User: The target is aspartate 1-decarboxylase: MLMNMLRSLLKSKIHRATVTGGDVNYIGSITIDKKLMDLVDLWSGEEVLVVDNTNGERLVTYAIEGEENSGVIFMNGAAAHKIKKGDSITIIAFAQSETRIKSKVILVGKDNKFVNFLGE
The starting binder is a nanobody: EVQLVESGGGLVQAGGSLRLSCVASGIIIENHLLAWYRQPPGNERDWVATITNRVTLEADSVKGRFTVSRDNAKNTLYLQMNSLEPEDTATYYCWDHEYDIWGQGTLVTVSS

Predicted complex (target, then binder):
Amino acid sequence: MLMNMLRSLLKSKIHRATVTGGDVNYIGSITIDKKLMDLVDLWSGEEVLVVDNTNGERLVTYAIEGEENSGVIFMNGAAAHKIKKGDSITIIAFAQSETRIKSKVILVGKDNKFVNFLGE
Amino acid sequence: EVQLVESGGGLVQAGGSLRLSCVASGIIIENHLLAWYRQPPGNERDWVATITNRVTLEADSVKGRFTVSRDNAKNTLYLQMNSLEPEDTATYYCWDHEYDIWGQGTLVTVSS
């Protein structure tokens, strides 16, 4: 029996962020305020699942850094067709691990400002 | 035993300063996500400030007045509180995210 099962575990979550804009003409990605990325230990280039709480769409893309403390959440490229300015979204990253990890989960509020950590 | 112990609270006049310490034992807090929370009398526990190995962040209500820091050699988290206001009166708690543990709290009372 193999003793080292590699699991995809929740690592980072930004809960209920508001999309601040989008442009289908940009190279595909999601631009995220760097302060929020740092709080949840999310790196530029890291794969994210984006779930749109407003319309039920979900997609996979990668994160790039936006201006620190700007509150920016911007949909670049094809994702902008499905996820629109003003939508409430949840941004999720997973890590591959053989052992349990403690995820970093944050709730954001008005202007995508940090509100608190959530337990998950 | 894993333990966080806050100290440095007390009675201070408005406009004064205090430095809170949170000493960890039984764990090494280097690279941990650490936070200060406060619970005003009769109210819920509110987030005050956070430090990670990448970022610090303070609540808007204390921004510019409070500074979170840590000293890894002393295994200690700090909260420097300047320009204190009566509204800052609360029990202050430190929290370690990785172990999900809290200290017992230290009381800060700000009089006018």
Where do they meet?

Model: The site spans the target's helical Lys35 to Leu39, loop residues including Asp41 and Lys102, and strand residues Lys104 and Lys113 to Phe117. The binder uses all three CDR loops and some framework, numbered sequentially along the chain. Every structure and outcome here is a model prediction, not an experimental result.

User: Does the T52D variant diminish binding?

Model: Yes, predicted binding falls sharply, and no reliable pose emerges. The binder's Thr52, in CDR2, only grazes the target's Asp38. Aspartate would put one negative charge near another, a plausible source of repulsion.

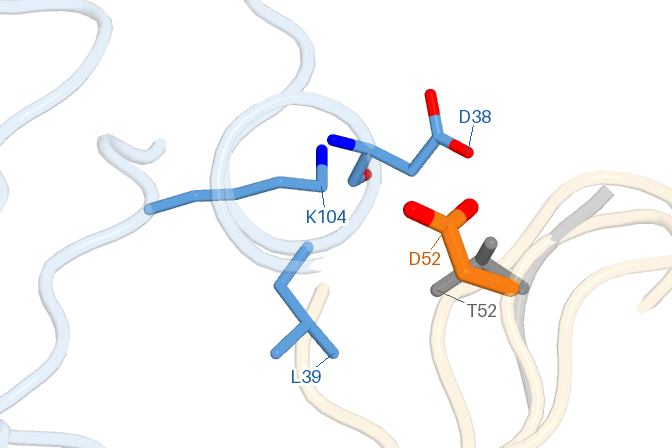
T52D overlaid on the earlier pose, with the old side chain gray, the new one orange, and target Asp38, Leu39 and Lys104 blue. Dashes in these pictures mark polar contacts in a single prediction; the text counts only contacts that most of the models share.

User: Which way does binding move with H97P?

Model: Steeply downward in the prediction, leaving the binder's placement uncertain. Its CDR3 His97 rests against target Lys102 and Lys104, and hydrogen-bonds through its own backbone to Lys102 and to the backbone of Ser103. Proline lacks both the imidazole ring and a backbone NH, so it probably cannot keep this arrangement.

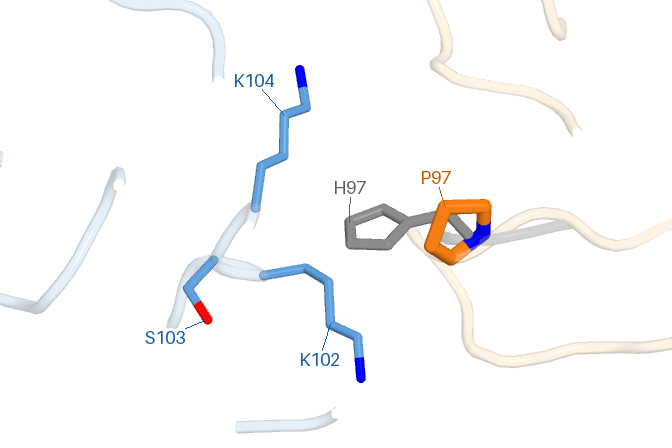
H97P beside target Lys102, Ser103 and Lys104.

User: Is V55K an upgrade or a downgrade?

Model: A large predicted downgrade, with no dependable complex. The binder's Val55, in CDR2, lies against target Lys35 and Asp38. Lysine could in principle pair with the aspartate, but its length and the neighboring positive charge may count for more.

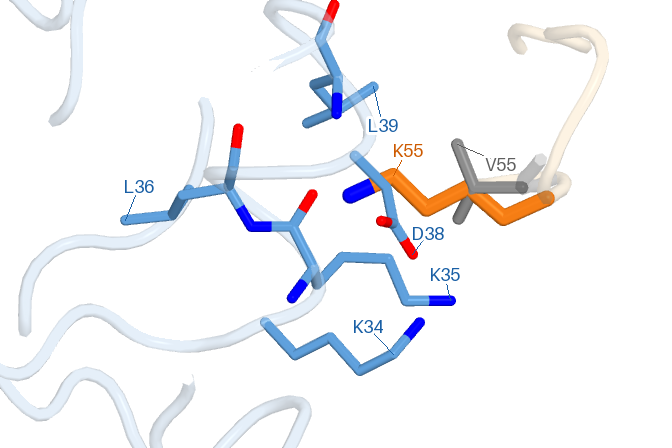
V55K superimposed on the earlier pose, near target Lys35, Asp38 and Leu39.

User: Does V55S enhance binding?

Model: Yes, predicted binding is enhanced, and this variant becomes the working design. Serine touches the same target residues as valine, Lys35 and Asp38, so the contacts alone don't explain the gain. A small polar side chain may sit more comfortably beside those charged groups.

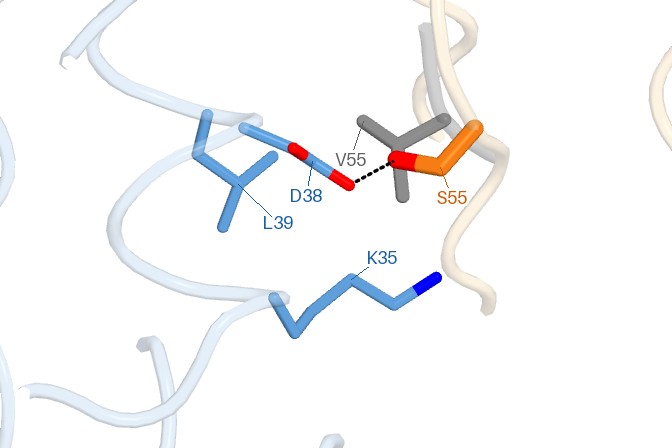
V55S with target Lys35, Asp38 and Leu39.

User: Is binding diminished by L57G?

Model: Yes, greatly, according to the model, which cannot place the binder with confidence. The binder's Leu57, in CDR2, spans target Lys35 and Phe114. Glycine removes that nonpolar bridge between helix and strand, and may also loosen the backbone.

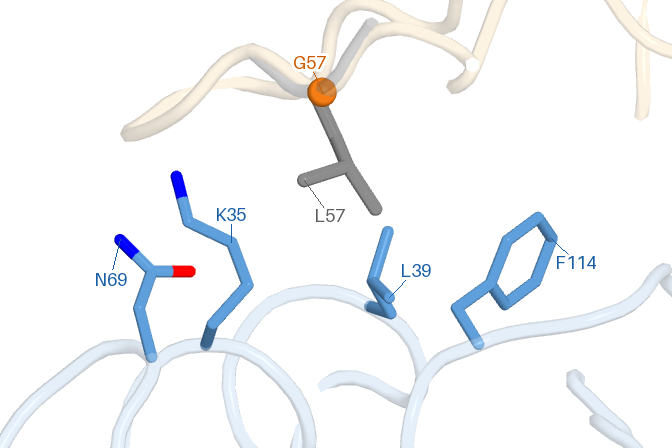
L57G laid onto the earlier pose, among target Lys35, Leu39 and Phe114.

User: In which direction does T50V take binding?

Model: Upward: predicted binding improves, and the mutation joins V55S in the working design. In the binder's CDR2, Thr50 touches target Phe117, while valine reaches Leu39 too. Replacing a hydroxyl with a methyl keeps the shape and likely suits these greasy neighbors. Elsewhere, binder Trp47 gains a hydrogen bond to the target's Val115 backbone and binder Leu57 meets Leu39, though Ser55 loses touch with target Lys35.

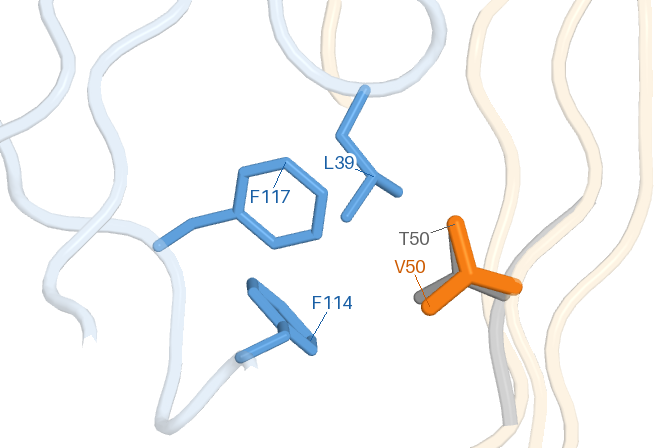
T50V next to target Leu39, Phe114 and Phe117.

User: On this new background, is T52D an upgrade or a downgrade?

Model: Again a severe predicted downgrade, without a trustworthy pose. The binder's Thr52 now leans on target Leu39. A carboxylate there would face a hydrophobic side chain with acidic Asp38 next door, which probably makes it doubly unsuitable.

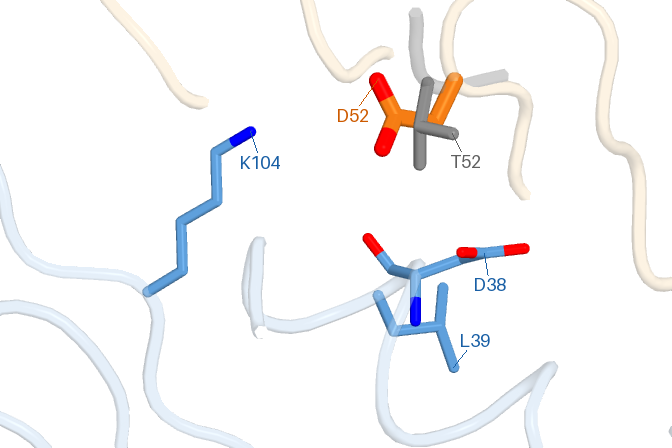
T52D near target Asp38, Leu39 and Lys104.

User: Is binding enhanced by E98P?

Model: No, it is predicted to be much weaker. The binder's CDR3 Glu98 forms a salt bridge with target Lys104, whereas proline merely touches Lys102. Binder Thr52 gains packing and a hydrogen bond with target Asp38, but it and Val50 lose Leu39, and binder Arg54 loses its bond to the Leu42 backbone. The lost charge pair and a stiffer loop may both contribute.

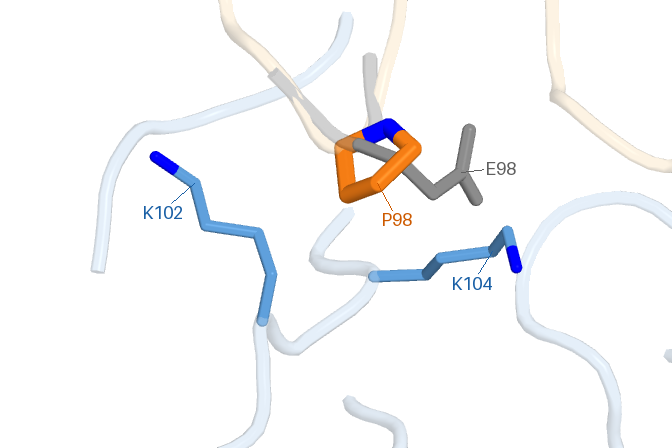
E98P with target Lys102 and Lys104.

User: Does R54Y diminish binding?

Model: No, predicted binding is about the same, and the working design keeps arginine. In CDR2, Arg54 packs against target Asp38, forms salt bridges with Asp38 and Asp41, and hydrogen-bonds to the Met37 and Leu42 backbones. Tyrosine lies against both aspartates and hydrogen-bonds to Asp41 and Trp43, apparently making up for the missing charge.

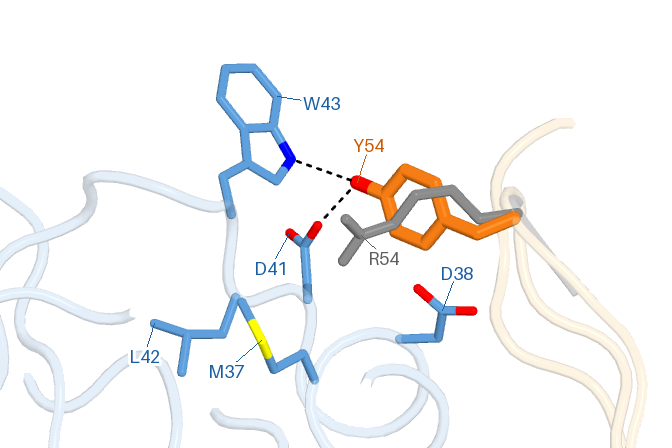
R54Y among target Asp38, Asp41, Leu42 and Trp43.

User: What direction does binding take with V50D?

Model: Sharply downward in the model, and no convincing pose is found. The binder's Val50 nestles against target Leu39 and Phe117. Aspartate would have to shed water there with no charged partner, a likely heavy cost.

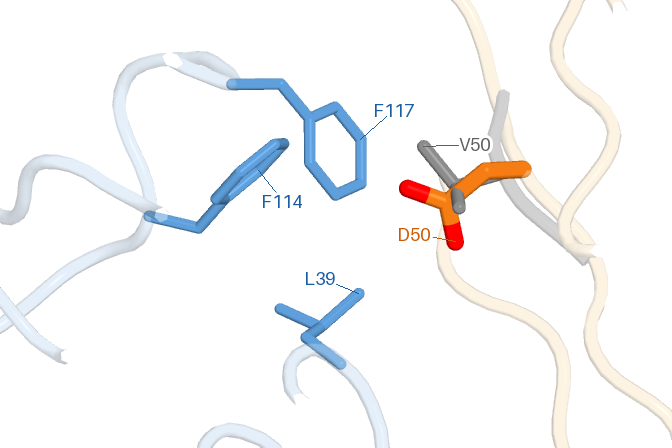
V50D overlaid on the earlier pose, beside target Leu39, Phe114 and Phe117.

User: Upgrade or downgrade for L33N?

Model: A major predicted downgrade. The binder's Leu33, in CDR1, contacts target Lys104 and Phe117. Asparagine keeps Lys104 and hydrogen-bonds to the Leu39 backbone, but gives up Phe117. Binder Val50 and His97 pick up target Phe114 and Phe117 respectively, while binder Val50 and Leu57 lose Leu39. One hydrogen bond seems poor compensation for the lost nonpolar packing.

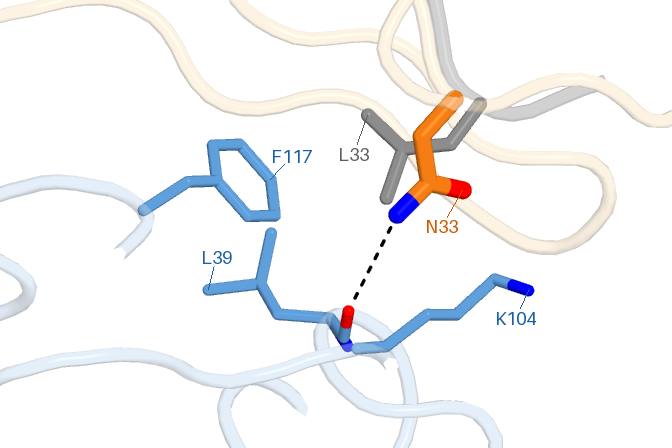
L33N with target Leu39, Lys104 and Phe117.

User: Does V50Y enhance binding?

Model: No, expected binding drops drastically, and the complex is left unresolved. Tyrosine is probably too large for the space the binder's Val50 fills beside target Leu39 and Phe117. Together with the threonine and aspartate results, this suggests the position needs something both compact and nonpolar.

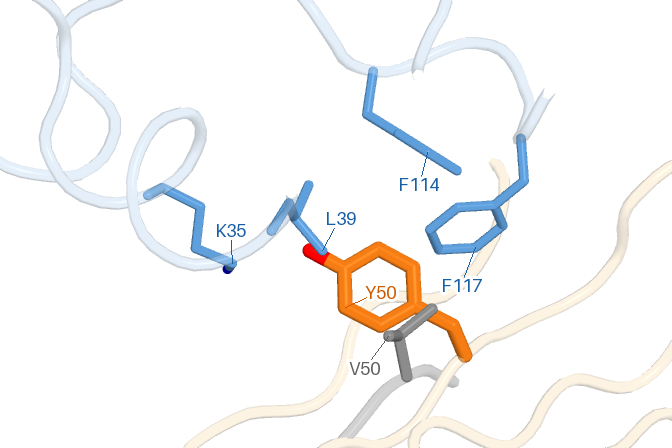
V50Y among target Leu39, Phe114 and Phe117.

User: Is binding diminished with L33W?

Model: No, it is predicted to be enhanced, and L33W enters the working design. Tryptophan keeps leucine's contacts with target Lys104 and Phe117, adds Leu39 and Asp41, and hydrogen-bonds to the Leu39 backbone. Binder Val50 also gains target Phe114, and binder His97 gains Phe117. Asparagine brought those two gains and a bond to the same backbone, so the broad ring's packing is the likelier advantage.

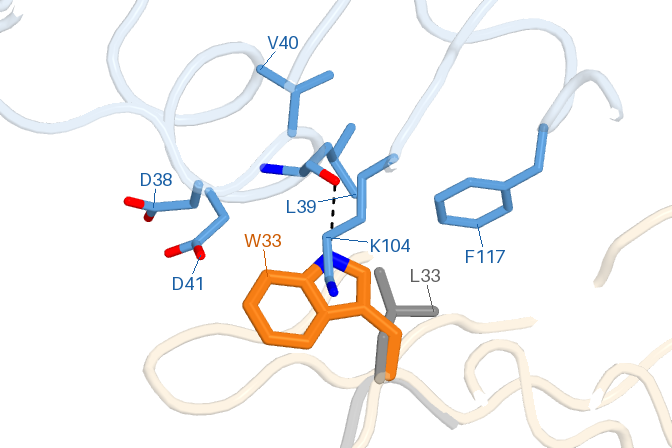
L33W amid target Leu39, Asp41, Lys104 and Phe117.

User: Which way does T52L shift binding?

Model: Far downward by prediction, with no well-defined pose. The binder's Thr52 touches target Leu39, which leucine might seem to suit. Since aspartate also fares badly, threonine's compact, branched shape or its hydroxyl may be what matters.

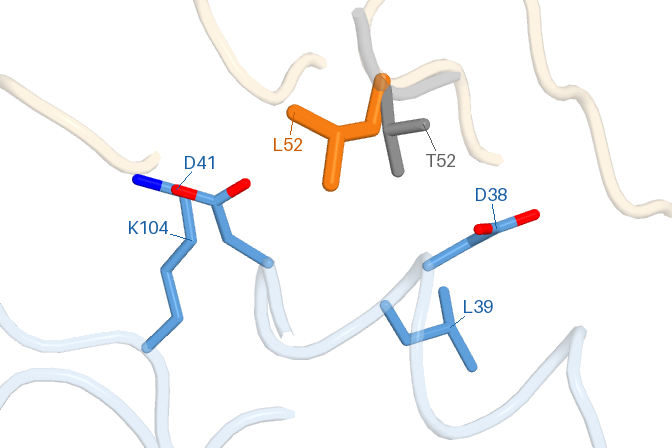
T52L superimposed on the earlier pose, near target Asp38, Leu39 and Asp41.

User: Is R54F an upgrade or a downgrade?

Model: A predicted downgrade. The binder's Arg54 now has a salt bridge to target Asp38 and a hydrogen bond to the Leu42 backbone; phenylalanine only rests against Asp38 and Asp41. Binder Ser55 gains a hydrogen bond to target Lys35 but stops packing against Asp38, and binder Trp33 and Val50 lose their Leu39 packing. Tyrosine held level on an earlier background, suggesting that this acidic patch wants a hydrogen-bond donor.

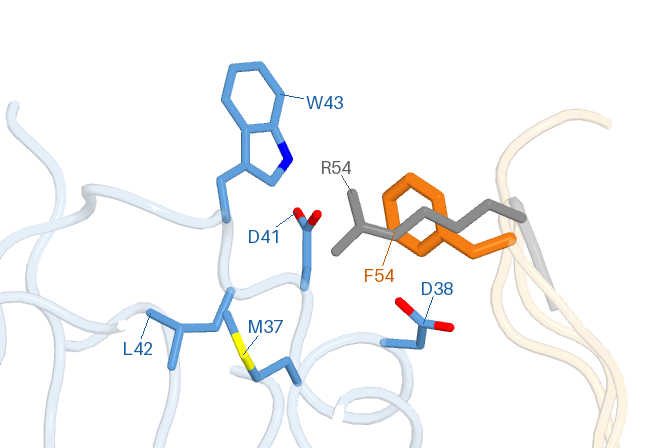
R54F beside target Asp38, Asp41 and Leu42.

User: Is binding enhanced by L57Y?

Model: No, it is essentially unaltered in the prediction, so leucine stays. Tyrosine keeps target Lys35, trades Phe114 for Asp38 and Leu39, and hydrogen-bonds to Asp38. Binder Trp33 and Thr52 also gain bonds to that aspartate, Trp33 through the target's backbone. Meanwhile binder Trp33, Trp47 and Val50 lose, respectively, Leu39 packing, the Val115 bond and Phe114 contact. Gains and losses appear to cancel.

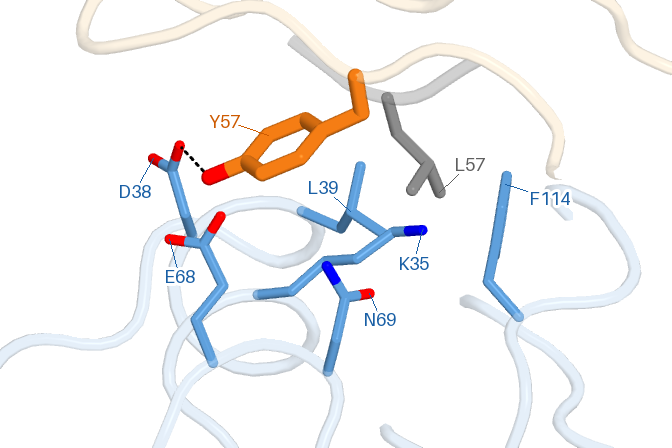
L57Y among target Lys35, Asp38, Leu39 and Phe114.

User: Does S55W diminish binding?

Model: Yes, predicted binding is heavily diminished. The binder's Ser55 now touches and hydrogen-bonds to target Asp38. Tryptophan contacts Asp38 and Leu39 but loses that bond. Binder Trp33 and Trp47 also lose their bonds to the target backbone, and binder Val50 loses Leu39. Its bulk plausibly pries the interface out of position, consistent with the lysine result.

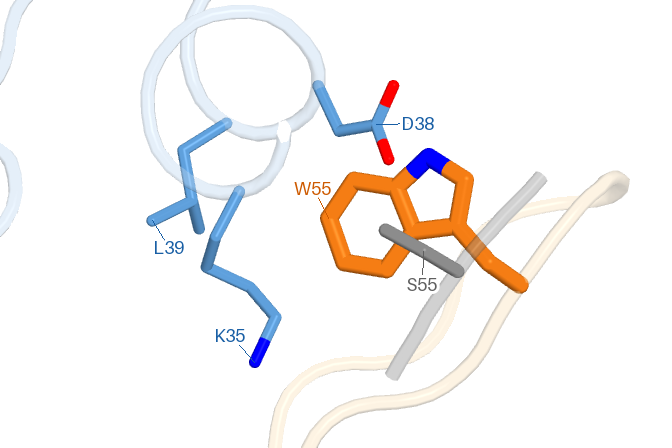
S55W with target Lys35, Asp38 and Leu39.

User: Which design comes out best overall?

Model: The one carrying V55S, T50V and L33W, which has a confidently modelled interface and far better predicted binding than the start: EVQLVESGGGLVQAGGSLRLSCVASGIIIENHWLAWYRQPPGNERDWVAVITNRSTLEADSVKGRFTVSRDNAKNTLYLQMNSLEPEDTATYYCWDHEYDIWGQGTLVTVSS

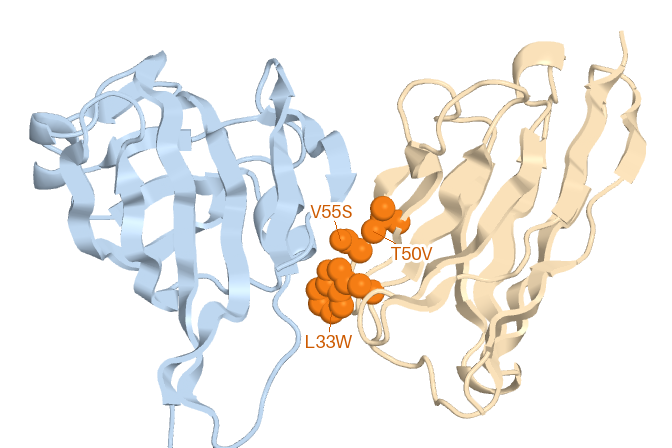
The final complex, with the target pale blue, the binder pale orange, and the side chains that differ from the start as orange spheres.

User: What does this target want from a binder?

Model: The predictions favor fitted nonpolar cover over target Leu39, Phe114 and Phe117: a broad tryptophan at binder position 33, a compact valine at 50, and a substantial side chain, leucine or tyrosine, at 57. Along the target's helix and the acidic Asp38 and Asp41, they favor threonine at binder 52, a donor such as arginine or tyrosine at 54, and a small serine at 55. Facing target Lys102 to Lys104, they favor keeping binder His97 and Glu98.

Binder Tyr37, Trp47, Thr56, Asp60 and Trp95 also contact target Asn116, Phe114, Lys35, Lys113 and Phe117 respectively, though no variant tests them.

The predictions argue against aspartate or extra bulk at binder 50 and 52, long or large side chains at 55, asparagine at 33, phenylalanine at 54, glycine at 57, and proline at 97 or 98.